The starting design was a 75-residue minibinder modelled against a bacterial DUF4303 domain-containing protein.

Target sequence: MDMEYSRENIEQLLEGKLQEAVDNFGKKELRIIDVGVFPWHSEISVSFLFSEDSAEEDDIAAWPYFDYSKIFAGDWEQARELAKKMNEMWAINNDPIPFFSDFGSALTSDRISSVIKRFNLAPDFRIQVLNPDDPNSKNFCT

Starting binder sequence: QKRLPDFEDMVEVILEVIEEYSEEVDNYDEEDEEELIDFLVEEAYERLKEKFDGLFHKSKIVQLVKHFLRERKKQ

Backbone model:
């Protein structure tokens, strides 16, 4: 069964990966969740910065849990088909913005917010989706 | 004809580039880090473009190069 590119399926994938992370790290004080969206690479990723980490907030590649979804936790096979559909859609008009918006909206939904609340959240906690090609990107979660 | 690269394909190419330029990678000064990253990214991008199909923005390549460069330096 092909996984459709839809808000429902984005939420389902994010819910599963974030719950896995709760199970692994739920007691760590969490400062930032970054969801990387790369339509041109058929790629989505989840990275975490915890309060105990000394890395800079704006240098995600230096985070100890950079790309947790693939580098640390192994794989995210369930996301592969959705990311491929995203790439096919992006290739039609080369406009990546709708995809950043879709993931930003999904991350702020009631469904995903319920999972995020299971972490030990820092007072300054935030979720972000940034345009990776724009060093001054807005946060698509806001 | 050519297939799209997956995550493992990108990592393999990036690690090959880092190893090929290991002298520069192991000896750079902090002030030269951004220039070195730009060079390694361009090398990896050109190899990926030759081996694989699809449109390649550099942004994930940049993240992976930075990550593996800095992981190597921690050793």
């Amino acid at each position: 069964m092909d996984m459709e590119y839809s808000r429902e399926n984005i939420e389902q994938l994010l819910e599963g990966k974030l719950q896995e992370a709760v199970d692994n790290f739920g007691k760590k004080e969490l400062r930032i969740i970054d969801v990387g969206v790369f339509p041109w690479h058929s790629e989505i990723s989840v990275s975490f910065l915890f309060s105990e980490d000394s890395a800079e907030e704006d240098d995600i590649a230096a985070w100890p849990y950079f790309d947790y979804s693939k580098i640390f936790a192994g794989d995210w096979e369930q996301a592969r088909e959705l990311a491929k559909k995203m790439n096919e859609m992006w290739a039609i008009n080369n406009d990546p913005i709708p995809f950043f918006s879709d993931f930003g909206s999904a991350l702020t939904s009631d469904r995903i917010s319920s999972v995020i609340k299971r972490f030990n959240l820092a007072p300054d906690f935030r979720i972000q989706v940034l345009n990776p090609d724009d060093p001054n990107s807005k946060n698509f979660c806001t | 004809q050519k297939r799209l690269p997956d995550f493992e394909d990108m990592v393999e190419v990036i690690l090959e580039v880092i190893e090929e330029y290991s002298e520069e990678v192991d000896n750079y000064d902090e002030e030269d880090e951004e220039e070195l990253i730009d060079f390694l990214v361009e090398e990896a991008y050109e190899r990926l473009k030759e081996k694989f199909d699809g449109l390649f923005h550099k942004s994930k390549i940049v993240q992976l190069v930075k990550h593996f460069l800095r992981e190597r330096k921690k050793q």

Every structure and binding outcome described here was computed, not measured.

The binder docked mainly through helix 3. There K60 formed a salt bridge with target D67, while Q63, L64 and H67 gathered around target F66, and R70 paired with target D59. Binder H57, in the preceding loop, and S59 hydrogen-bonded to target D133. From helix 1, F7 lay against target K70 and M10 against target H41.

## Variant 1: F7W

Introduced into this binder, F7W was a large improvement for predicted binding. Phenylalanine had touched only target K70. Tryptophan also reached target E43 and I71 and hydrogen-bonded to D67, suggesting that both its broader ring and its NH donor were useful. This variant became the current lead.

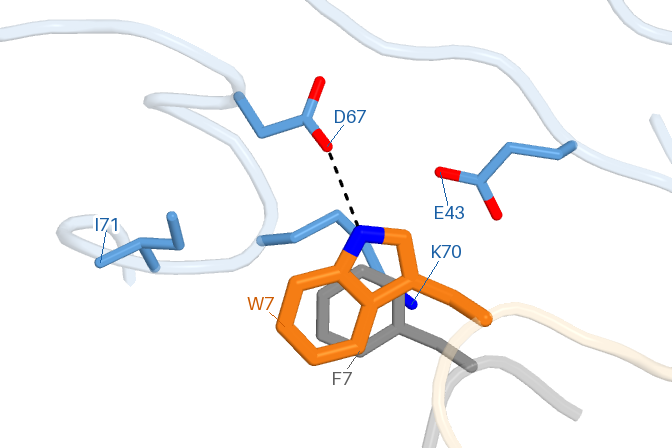
F7W beside target E43, D67, K70 and I71, with the old side chain gray, the new one orange and target residues blue. In every panel, a dashed line is a polar contact in that particular model; only those that persist from model to model count as bonds in the text.

## Variant 2: K60F/Q63E

The binder was altered by K60F/Q63E, and its predicted grip loosened greatly. No reliable docking emerged. The pair removed the charge that met target D67 and put an acid where glutamine had contacted target F66; this variant alone could not apportion the damage.

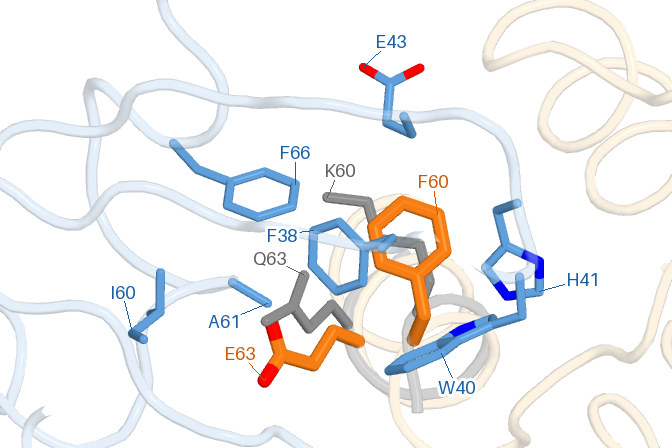
K60F/Q63E near target F38, H41, E43 and F66.

## Variant 3: L64F

Variant L64F had far lower predicted affinity than the current lead. Leucine had rested on target F66, but with phenylalanine the complex could not be modelled confidently. The rigid ring may have been too bulky.

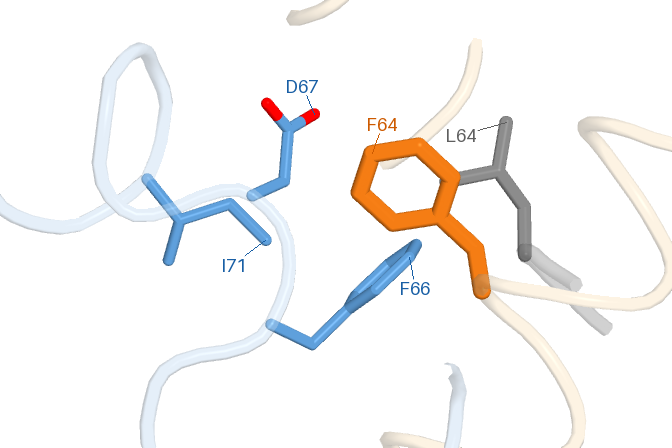
L64F near target F66, D67 and I71.

## Variant 4: H57I

The H57I change hurt predicted binding. Isoleucine still lay against target W40 and made a backbone hydrogen bond to target H41, but its hydrocarbon side chain could not reproduce histidine's hydrogen bond to target D133.

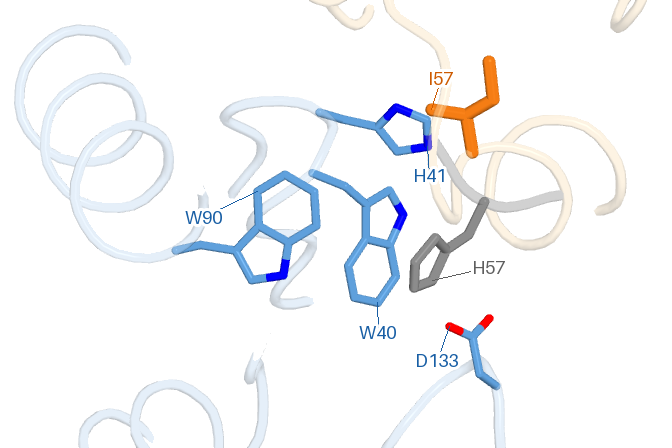
H57I near target W40, H41 and D133.

## Variant 5: K60F

With K60F alone, predicted binding went down sharply, and no dependable pose was found. Lysine had laid its chain against target F38 and H41 while pairing with D67, a dual role that an uncharged ring could not fill. This replacement was enough to account for variant 2, leaving the effect of Q63E unknown.

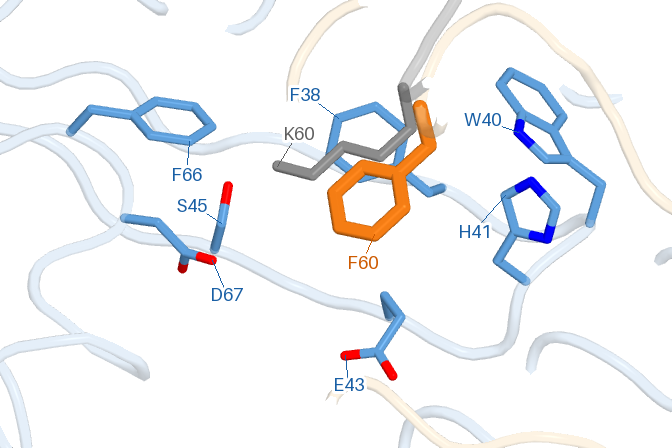
K60F near target F38, H41, E43 and D67.

## Variant 6: L55I/L64F

Under L55I/L64F, predicted binding suffered badly, and the docking was uncertain. Binder L55 had only grazed target W90, whereas L64 sat on target F66. Since L64F alone had done similar harm, little could be learned about L55I.

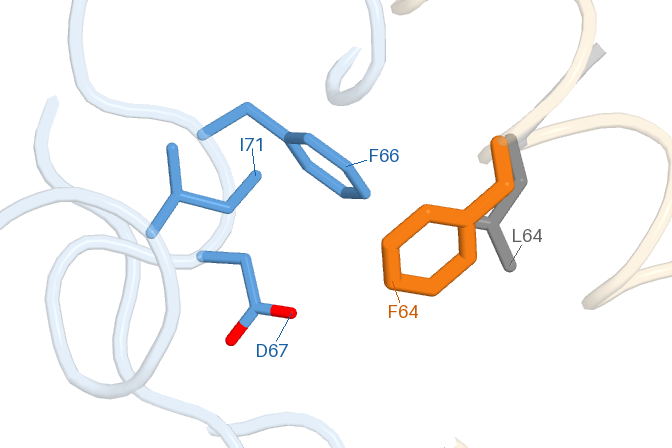
The L64F replacement of this pair near target F66, D67 and I71.

## Variant 7: H57F

Introducing H57F was a setback for predicted binding. Phenylalanine preserved contact with target W40 and D133, yet the hydrogen bond to D133 disappeared. Together with H57I, this suggested that histidine's polar nitrogen supplied something that packing alone could not.

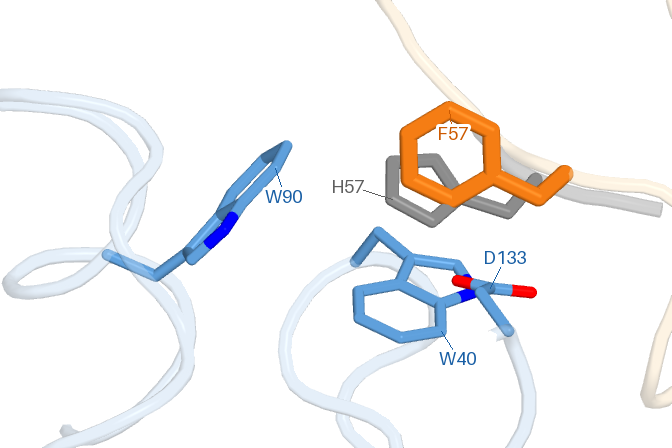
H57F near target W40, W90 and D133.

## Variant 8: S59E/R70L

S59E/R70L greatly loosened the binder's predicted grip. Glutamate stayed against target P132 but lost serine's hydrogen bond to D133, bringing like charges close together. Leucine touched target A62 in place of arginine's salt bridge with target D59. Binder P5 and F56 also lost contact with target H41. Neither replacement was tested separately.

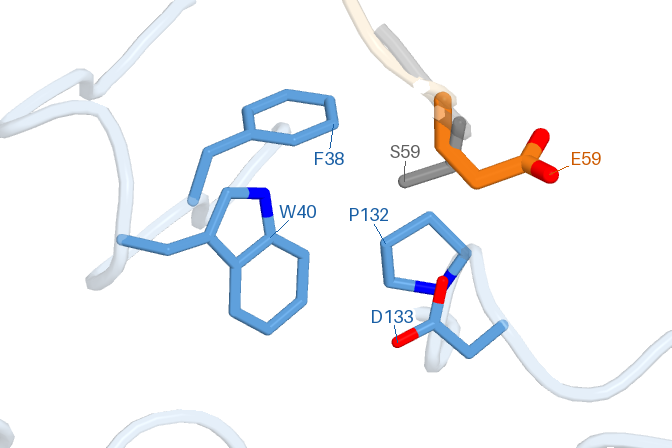
The S59E replacement of this pair near target W40, P132 and D133.

## Variant 9: L64R

For L64R, predicted affinity was far below that of the current lead. No trustworthy pose remained to explain why, although a long, charged side chain was plausibly a poor substitute for leucine against target F66.

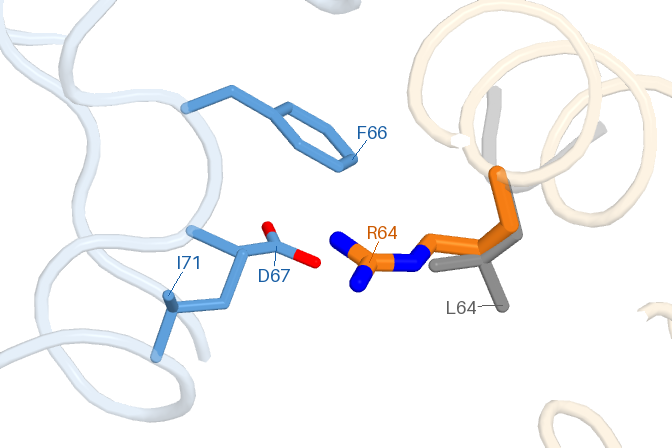
L64R, laid onto the earlier design's pose, near target F66, D67 and I71.

## Variant 10: H67G

The H67G change hurt predicted binding severely and left the docking unresolved. Glycine removed the side chain that had covered target F66 and I71, and its flexibility may also have weakened binder helix 3.

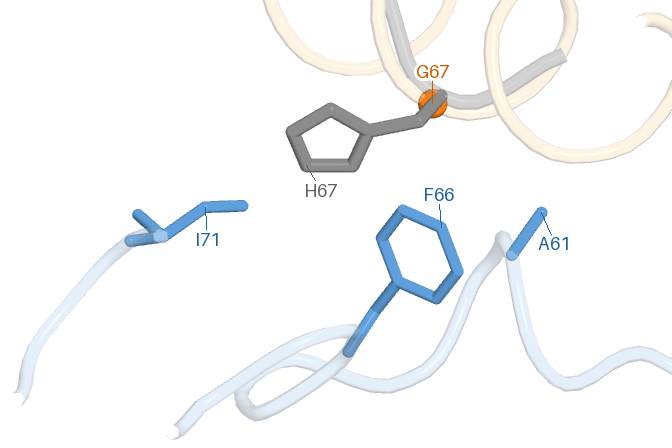
H67G, laid onto the earlier design's pose, near target A61, F66 and I71.

## Variant 11: K60R

With K60R, predicted binding went up. Arginine retained lysine's contacts with target F38 and H41 and its salt bridge to D67, and added a salt bridge to E43. Its broad guanidinium group apparently suited these neighbouring acids. Binder H67 also gained contact with target A61. The current lead now carried F7W/K60R.

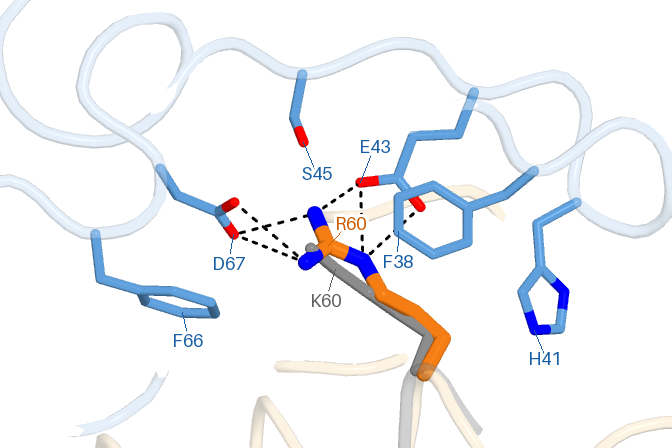
K60R near target F38, H41, E43 and D67.

## Variant 12: W7L

As for W7L, predicted binding suffered heavily. Leucine touched target E43 and K70, but lost tryptophan's contact with target I71 and its hydrogen bond to D67. Like the original phenylalanine, it offered less reach and no donor.

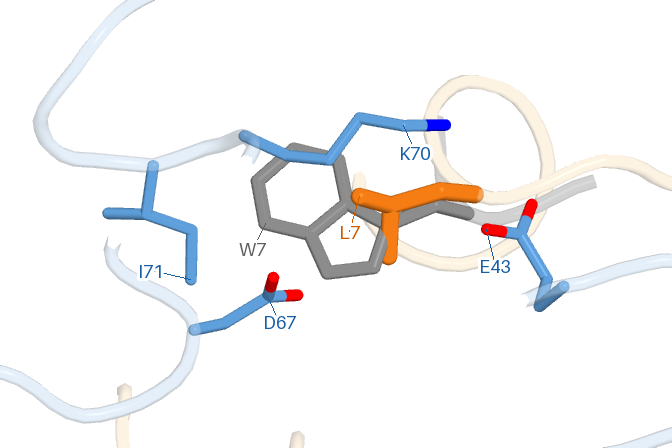
W7L near target E43, D67, K70 and I71.

## Variant 13: R60Y

Placed in the current lead, R60Y was a major setback for predicted binding. Tyrosine packed against target F38, H41 and E43 and hydrogen-bonded to D67, but arginine's salt bridges were gone, and binder H67 lost its hold on target A61. A neutral hydrogen bond seemed unable to stand in for the charge.

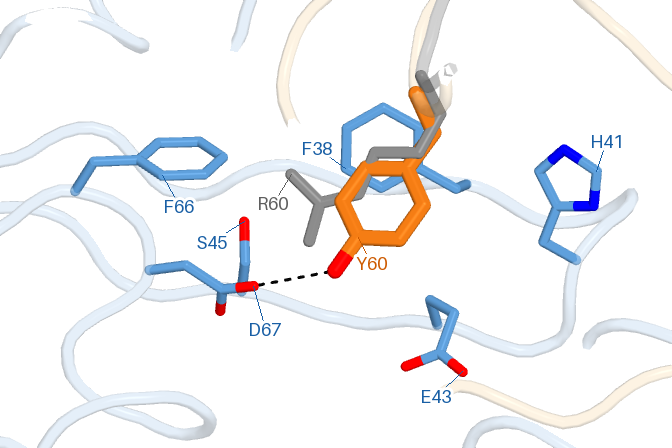
R60Y near target F38, H41, E43 and D67.

## Variant 14: H67K

The binder was altered by H67K, and its predicted grip stayed much as it was. Lysine gave up histidine's contacts with target A61 and I71, including a hydrogen bond to the A61 backbone, but still lay against F66. Set beside H67G, this suggested that a side chain reaching F66 mattered more than the ring itself. The current lead kept histidine.

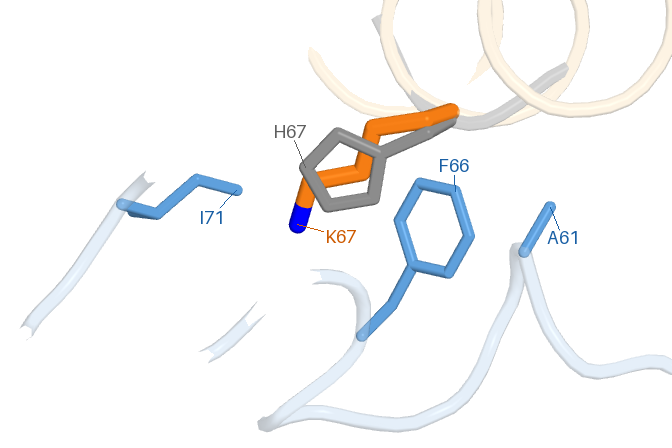
H67K near target A61, F66 and I71.

## Variant 15: L64K

Variant L64K showed much lower predicted affinity than the current lead. Lysine formed salt bridges with target E43 and D67 but abandoned leucine's contact with F66. Those acids were already paired with binder R60, so the extra charge probably offered little to offset the lost nonpolar packing.

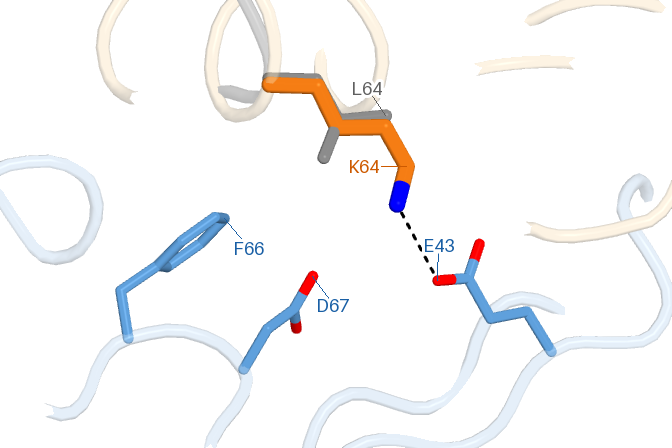
L64K near target E43, F66 and D67.

## Variant 16: Q63N

The Q63N change did substantial harm to predicted binding. Asparagine, shorter by a methylene, still met target F66 but touched A61 instead of I60. Binder H57 and S59 also stopped packing against target D133, hinting that glutamine's length helped seat this part of the interface.

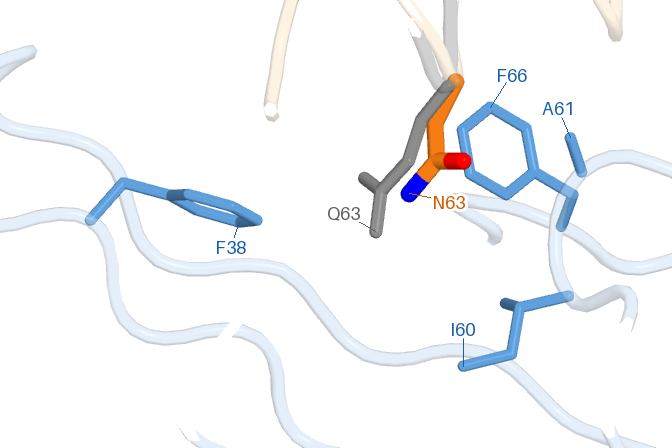
Q63N near target I60, A61 and F66.

## Variant 17: R60H

When R60H was made, predicted binding went down. Histidine packed against target F38, H41 and E43 and hydrogen-bonded to H41. Being shorter and mostly neutral, it replaced none of arginine's salt bridging, and binder H67 again lost contact with target A61.

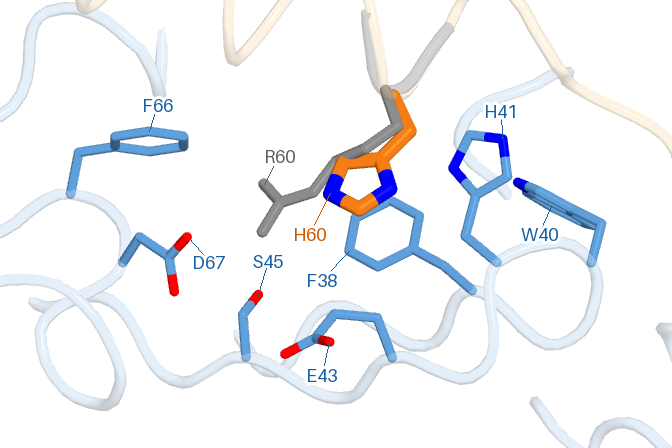
R60H near target F38, H41, E43 and D67.

## Variant 18: P5A/L55I

With P5A/L55I, predicted binding improved. Alanine, like proline before it, only brushed target H41. At binder position 55, a glancing contact with H41 gave way to packing against target W90. That nonpolar contact may have helped, but neither replacement was isolated. Both were carried into the current lead.

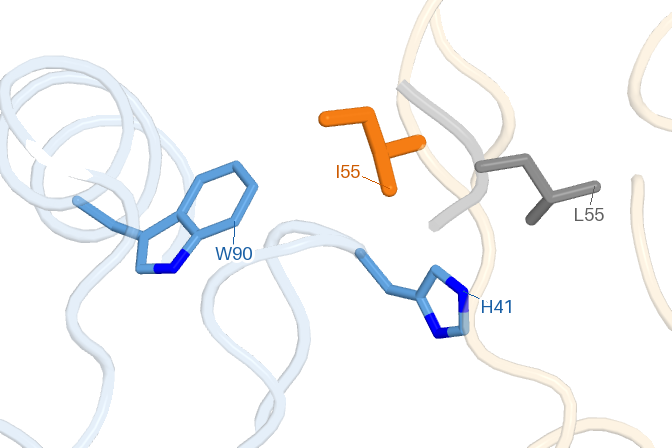
The L55I replacement of this pair near target H41 and W90.

## Variant 19: R60F

Introduced into this binder, R60F was a severe setback for predicted binding, and no convincing pose was obtained. As with K60F, an uncharged ring had displaced the basic partner of target D67, and here of E43 as well.

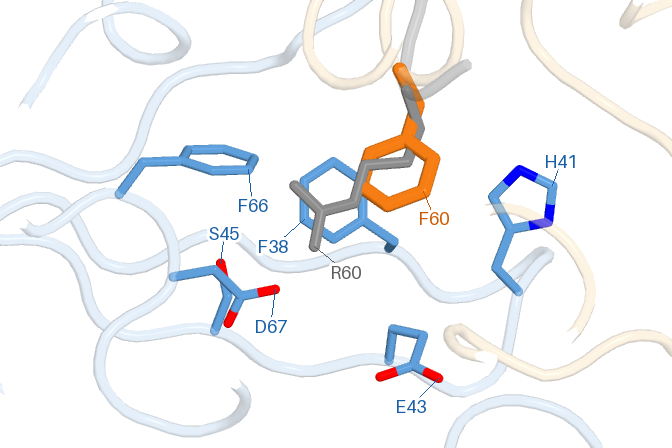
R60F near target F38, H41, E43 and D67.

## What the predictions favored

The best design overall was variant 18, carrying P5A/F7W/L55I/K60R. It had a confidently modelled interface and far better predicted binding than the start.

Final binder sequence: QKRLADWEDMVEVILEVIEEYSEEVDNYDEEDEEELIDFLVEEAYERLKEKFDGIFHKSRIVQLVKHFLRERKKQ

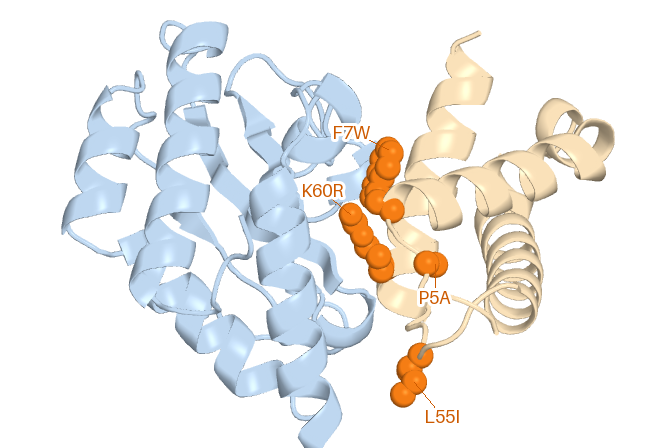
The final complex, with the target pale blue, the binder pale orange and side chains that differ from the start as orange spheres.

At target E43 and D67, the predictions favored a long, positive side chain from binder position 60, preferably arginine, and tryptophan at position 7, which hydrogen-bonded to D67 while covering K70 and I71. Around target F66, they favored leucine at binder position 64, glutamine at 63, and histidine or lysine at 67. Target D133 was best served by the hydrogen-bonding histidine at binder position 57. Binder S59 and R70 appeared worth keeping, and A5 and I55 worth adopting, though the evidence covered each only as a pair.

The predictions argued against aromatic rings at binder position 60, smaller nonpolar residues at 7, nonpolar replacements at 57, a ring or positive charge at 64, a shorter amide at 63, and glycine at 67.